Client: How does a binder grip a site where oily side chains lie among small polar groups, which give up their water only at a cost? The target is a SWIM-type domain-containing protein from rosids, possibly a single domain of it, and the binder is a nanobody.

Target: MESVASNSTSPDHRHRHRRFGLTQPVSDRIARALRHQLLLLHRSDSLFFVLGATANVYTVNLSSNPSCTCPDRVTPCKHILFVFMRVLGVSPDDKCLRRRTLRPCQLSRLLSTPTLPEAMAGATLRERFHQLFFPSKE

Starting nanobody: QVQLQESGGGLVQPGGSLRLSCAASGSFSNFVITGWYRQVPGKERELVATISSGGSTNFADSARGRFTISRGNAKNTVYLQMNNLKPEDTAVYYCWSIARGRNTLPTWGQGTQVTVSS

Computed backbone of the complex, before any changes:
Amino acid sequence: MESVASNSTSPDHRHRHRRFGLTQPVSDRIARALRHQLLLLHRSDSLFFVLGATANVYTVNLSSNPSCTCPDRVTPCKHILFVFMRVLGVSPDDKCLRRRTLRPCQLSRLLSTPTLPEAMAGATLRERFHQLFFPSKE
Amino acid sequence: QVQLQESGGGLVQPGGSLRLSCAASGSFSNFVITGWYRQVPGKERELVATISSGGSTNFADSARGRFTISRGNAKNTVYLQMNNLKPEDTAVYYCWSIARGRNTLPTWGQGTQVTVSS
């Protein structure tokens, strides 16, 4: 968590600050990604298919600029953060959670990281998703 | 609904090149991720390449260095340039895309056959 501490912040830092009124929502999004009932349905290379709390399916593409199909305009969204933290085991304190881009070495390391089993949806849901996503014929 | 149509497949010798095209019935502007999957008979479809709406690309290890993916200026076409083709690249190639929104499942094309044979 990066502080945007209003009380303890030295005034001399205001001239360099986040003119955009920093993303306090990042800490909120991290908390939601840890607490919400999000589950991984499937992982295909850089693609992660995430079941949201309301049973919607969102696709996270873990590229140099991680993206998600969800309606949320803010990036990283909670689905991207879920992939980082609960699927790939990235610490909530890791600075990559607050950046829009990943360096090549970071991306390579993340893509080679195994899925944590506790993030996965149950077998029945994974099979249903597979049948819907990959039509078996025609 | 939006429909995707692939073209450009065919028979080619090892070491050859092919350029696949994927045309959407509308603009790709609503799609967050577009890409290509391929399927060898008896196996599941596997990811080949992706391009995001912002232009970021990813490639499977089997394609990296030999394939490139790009978006046409008309914004309704995505291309997969395949160079130095190998027999193991033989498959049906499917264009695929996902739009922004709730509960978005992919839109798939019908597939185009690529055969690499000496």

Consultant: It needs greasy surfaces against the former and hydrogen-bond partners for the latter. Initially, binder I33, Y37 and W96 gather around target L47, binder W108 lies against target F133 and F134, and CDR3 bonds to the target backbone from C68 to C70. Numbering is sequential along each chain, with no antibody scheme. All structures and binding changes here are computational predictions, not measurements.

Client: What does N58->D in the binder's CDR2 do?

Consultant: Its predicted effect is negative. The asparagine hydrogen-bonds to target S46 and the backbone of L62, and rests against S63. Aspartate only grazes this patch. It has no side-chain donor and brings a negative charge near target D45, either of which could explain the loss.

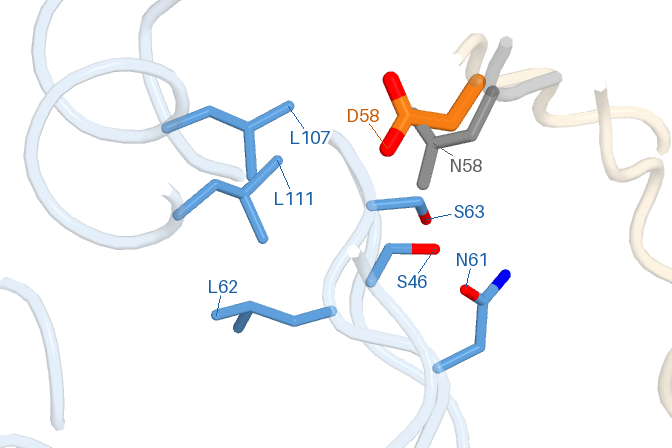
N58->D near target S46, L62 and S63, with the old side chain gray, the new one orange and target residues blue. These views use one predicted model apiece and draw its polar contacts as dashes; some don't hold up in repeat predictions, and the text doesn't count them.

Client: What about I33->H, T50->F, G101->L and N103->M together?

Consultant: This candidate has a large negative predicted effect. In CDR1, histidine keeps target N61 but loses the isoleucine's contacts with target L47 and T59. In CDR2, phenylalanine adds contact with target N61. In CDR3, leucine loses the glycine's backbone bond to target T69, and methionine loses the asparagine's bond to the backbone of target V57. No single edit can be blamed.

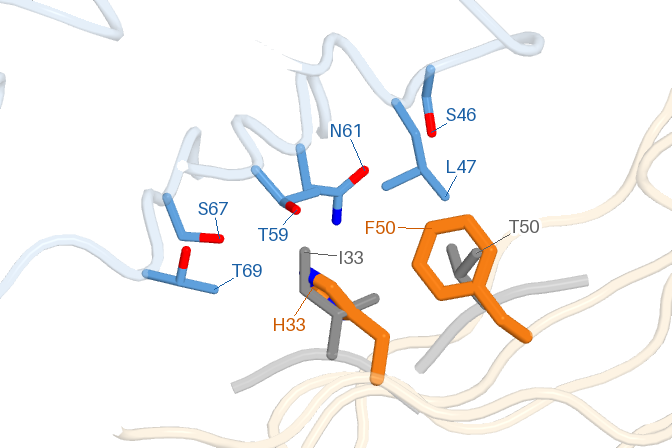
I33->H and T50->F among target L47, T59 and N61.

Client: And T50->Q alone?

Consultant: The effect is predicted to be negative. Glutamine still touches target L47, as threonine does, and adds a hydrogen bond to target S46. However, binder I33 loses target T59, and the binder's own L47 loses the target's L47. The longer side chain probably crowds its neighbors.

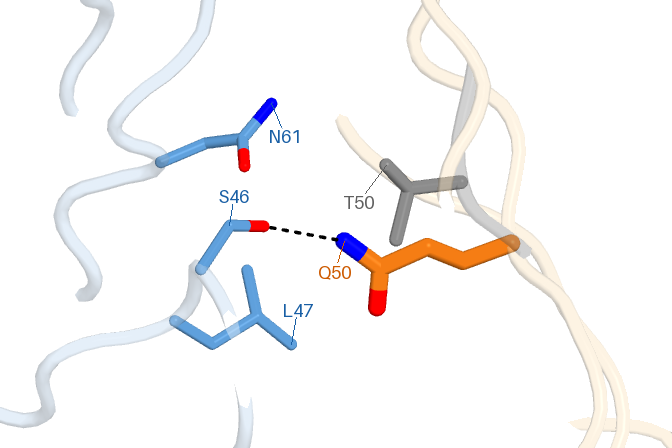
T50->Q beside target S46, L47 and N61.

Client: How does N103->D in CDR3 fare?

Consultant: It is neutral in the prediction. Aspartate stays against target N56 but gives up the hydrogen bond to the backbone of target V57, which suggests that bond is dispensable. The starting sequence remains the working design.

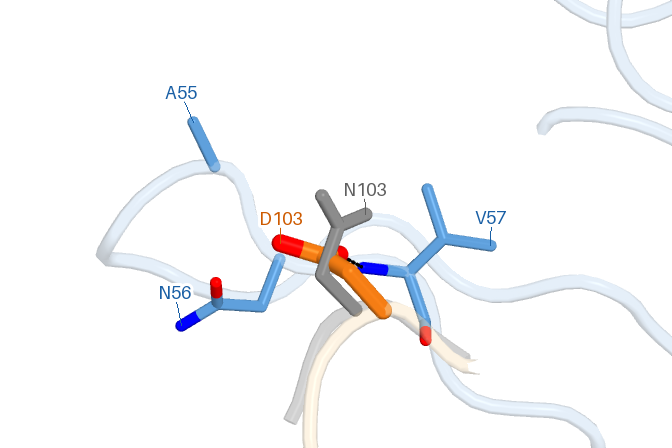
N103->D next to target N56 and V57.

Client: What happens with N58->R?

Consultant: The predicted effect is negative. Arginine keeps the bond to target S46 and forms a salt bridge with target D45, but lets go of target L62 and S63. Binder I33 and L47 also lose contact with target L47. An exposed salt bridge may be poor payment for disturbed hydrophobic packing.

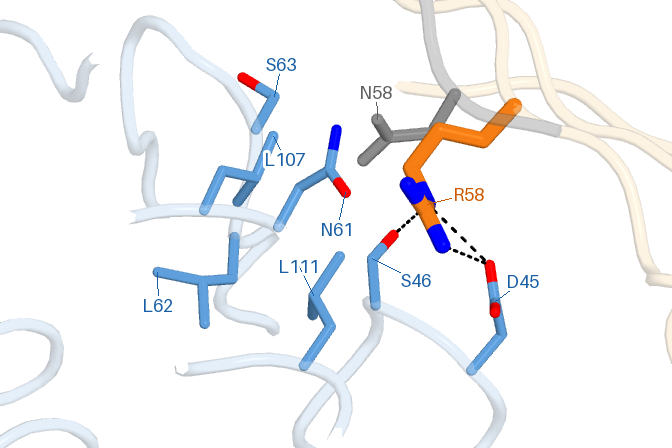
N58->R with target D45, S46, L62 and S63.

Client: And F59->V, in CDR2?

Consultant: Here the predicted effect is positive, and this becomes the working design. Phenylalanine has no consistent contact with the target, and valine merely brushes target D45. Next door, binder N58 gains a hydrogen bond to that aspartate while releasing target L62 and S63. The benefit may be indirect, since the contacts do not clearly explain it.

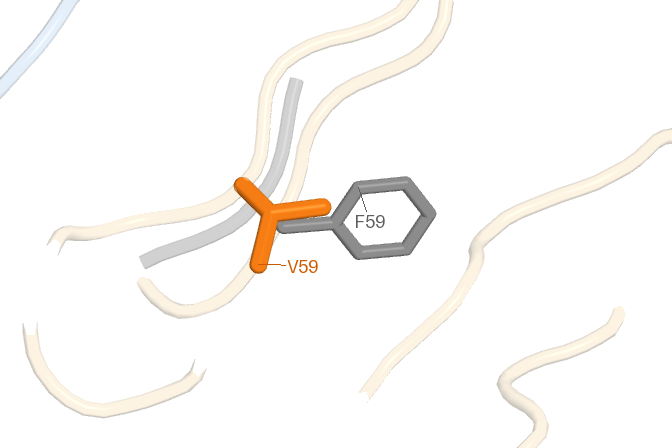
F59->V, with no target residue close enough to be drawn.

Client: What comes of combining S56->T, I98->D, N103->S and P106->I?

Consultant: A strongly negative predicted effect, with no reliable placement of the nanobody. In the working design, S56 bonds to target S63, I98 lies against target T59 and T69, N103 bonds to target N56 and V57, and P106 touches target F133. Burying a charge at binder position 98 could be costly, but this candidate cannot isolate that.

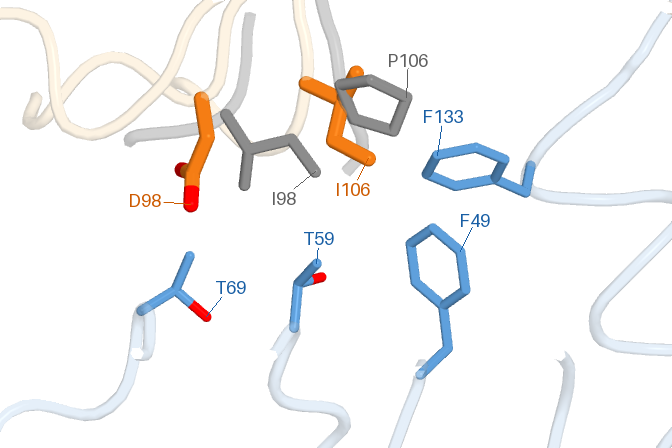
I98->D and P106->I, laid onto the earlier design's pose, with target T59, T69 and F133.

Client: What does R100->W do in CDR3?

Consultant: Its predicted effect is negative and large. Arginine hydrogen-bonds to the backbone of target C68 and C70 and leans on P71. Tryptophan retains only the proline contact. Arginine's flexible reach and spread of donors probably suit backbone carbonyls in a way a rigid ring cannot.

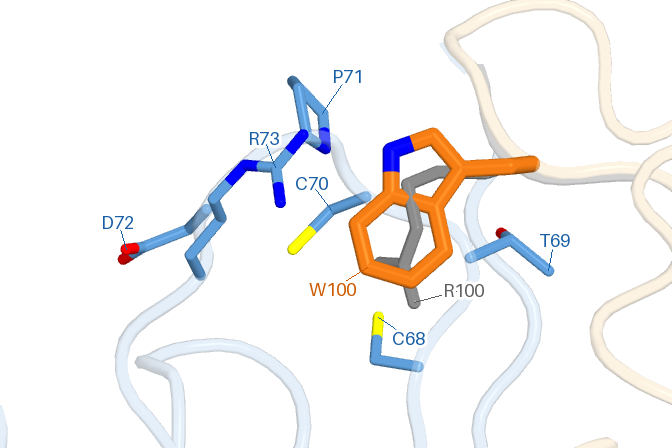
R100->W beside target C68, C70 and P71.

Client: And S52->N in CDR2?

Consultant: The prediction shows a positive effect, so the edit joins F59->V in the working design. Serine hardly reaches target S67. Asparagine hydrogen-bonds to target N61, S63 and S67 and to the backbone of N65. Slightly longer, and able both to donate and accept, it seems well matched to this polar loop.

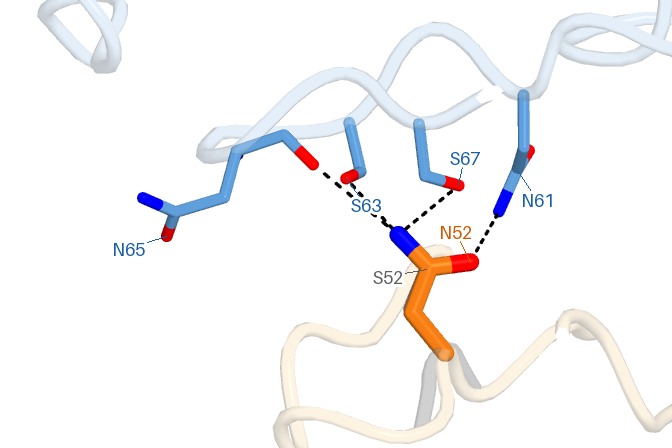
S52->N among target N61, S63, N65 and S67.

Client: How about S56->Y, in the same binder loop?

Consultant: The predicted effect is neutral, and serine stays. Its hydrogen bonds to target S63 and S64 give way to a tyrosine resting against target N65. This position apparently has room to trade polar bonds for surface contact.

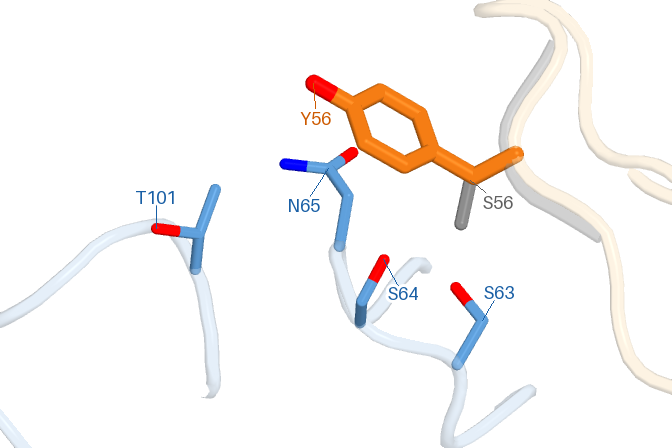
S56->Y near target S63, S64 and N65.

Client: What about G54->D, N58->T, I98->Q and T104->K as a group?

Consultant: Together their predicted effect is positive, and all enter the working design. Aspartate bonds to target N65, where glycine had no lasting contact. Threonine keeps the bond to target S46, drops the one to D45 and nestles against S46 and S63. Glutamine replaces isoleucine's packing against target T59 and T69 with a hydrogen bond to T59. Lysine only skims target F133, much as the old threonine skimmed target V57 and T69. Elsewhere, binder E44 meets target K137 and binder L105 meets target F133. The credit belongs to the group.

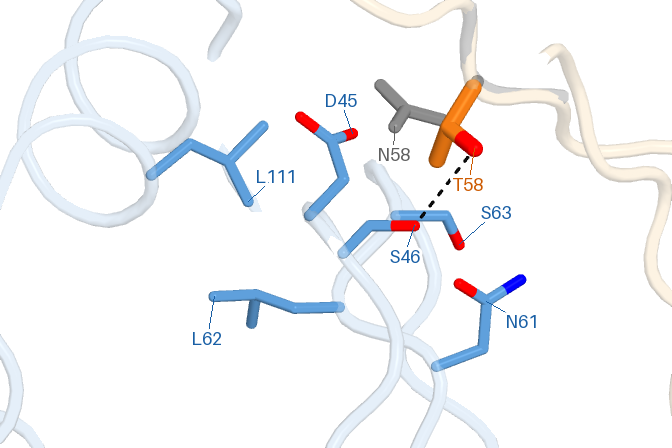
N58->T with target D45, S46 and S63.

Client: What does P106->L in CDR3 change?

Consultant: Little, as the predicted effect is neutral, and proline is kept. Leucine extends proline's contact with target F133 to F134, while binder W96 loses target F49. The gain and loss may cancel.

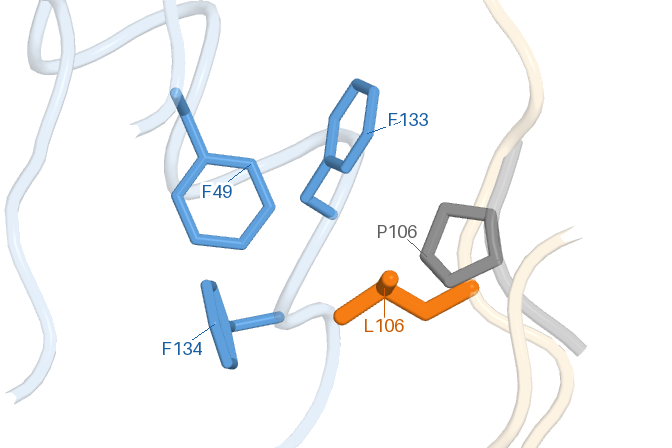
P106->L beside target F49, F133 and F134.

Client: And T50->Q, D54->H, S56->K and T58->Y, all in CDR2?

Consultant: The predicted effect is heavily negative, and the complex has no trustworthy arrangement. The original residues hydrogen-bond to target N61, N65, S63 and S46, respectively. Every replacement is larger, so crowding is plausible, though only T50->Q has a separate result, which is also negative.

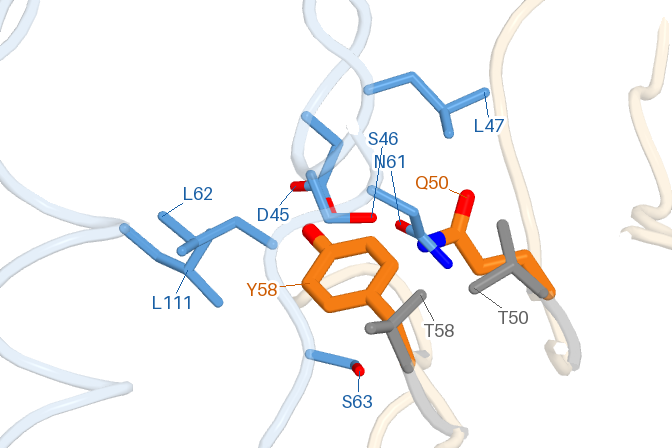
T58->Y and T50->Q, laid onto the earlier design's pose, with target S46, L47, N61 and S63.

Client: What happens with T50->L?

Consultant: A large negative effect is predicted. In the working design, threonine both touches target L47 and hydrogen-bonds to target N61, whereas leucine manages only the first. Binder Y37 and T58 also lose their bonds to target S44 and S46. Taken with glutamine and phenylalanine, this suggests a tight space suited to a small side chain.

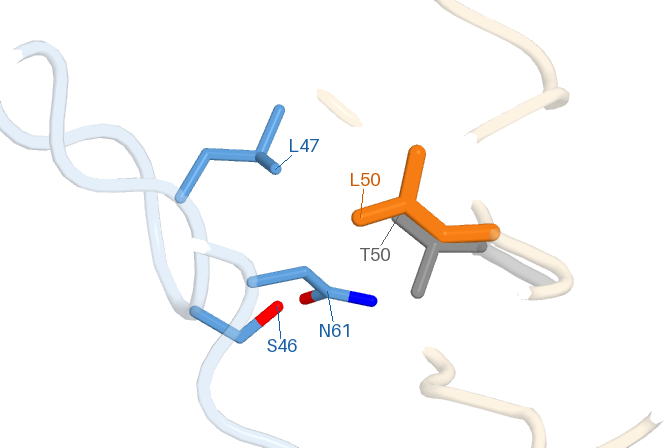
T50->L beside target S46, L47 and N61.

Client: And V32->I in CDR1?

Consultant: That is neutral by prediction, so valine remains. Valine sits against target T69, while isoleucine makes only glancing contact with target C68 and T69. Binder Q98 picks up target T69, perhaps compensating.

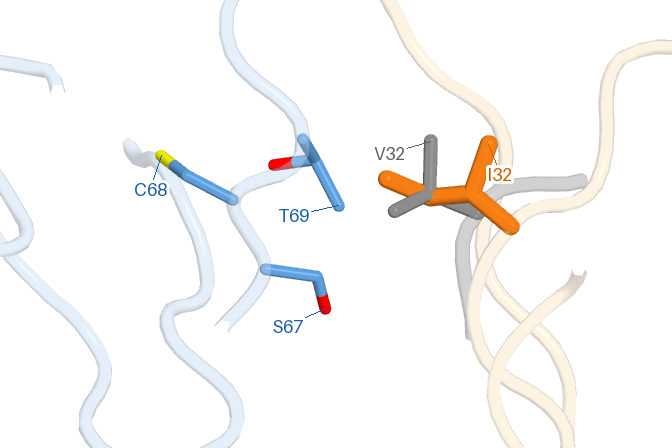
V32->I near target C68 and T69.

Client: How does N52->W fare?

Consultant: Its predicted effect is sharply negative, and the nanobody can no longer be positioned with confidence. Asparagine bonds to target N61, S63 and S67. Tryptophan is probably too bulky for that niche, and its ring cannot reproduce the network.

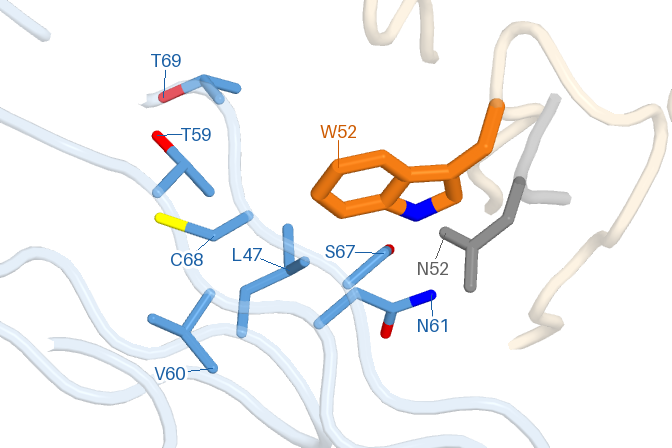
N52->W with target T59, N61 and S67.

Client: Which design is best overall?

Consultant: The one carrying S52->N, G54->D, N58->T, F59->V, I98->Q and T104->K. Against the start, the predicted effect on binding is large and positive, and the modelled interface is confident.

Final nanobody: QVQLQESGGGLVQPGGSLRLSCAASGSFSNFVITGWYRQVPGKERELVATINSDGSTTVADSARGRFTISRGNAKNTVYLQMNNLKPEDTAVYYCWSQARGRNKLPTWGQGTQVTVSS

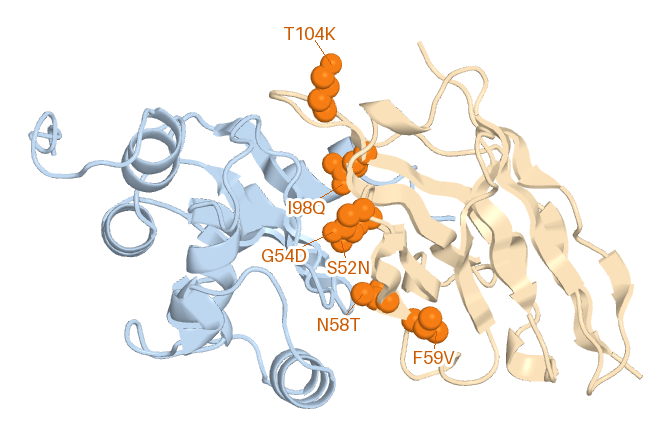
The whole final complex, with the target pale blue, the binder pale orange and side chains that differ from the start as orange spheres.

Client: So what does this target want from a binder?

Consultant: The predictions favor preserved hydrophobic packing with compact polar residues beside it. Binder I33, Y37, L47 and W96 surround target L47, while binder L105, P106 and W108 cover target L132 to P135, although most of these are never edited individually.

In CDR2, they favor a small threonine at 50, between target L47 and N61, and an asparagine at 52 bonding into the target's serine-rich loop. Valine at 59 helps for unclear reasons. In CDR3, they favor arginine at 100 against the backbone of target C68 and C70. Binder D54, T58 and Q98 supply hydrogen bonds, but are supported only as a group with K104. Binder positions 32, 56, 103 and 106 each tolerate a substitution without gain.

The edits to avoid, by these predictions, are larger side chains at binder position 50, tryptophan at 52 or 100, and aspartate or arginine at 58. A new hydrogen bond or salt bridge is not expected to pay if it loosens the packing around target L47.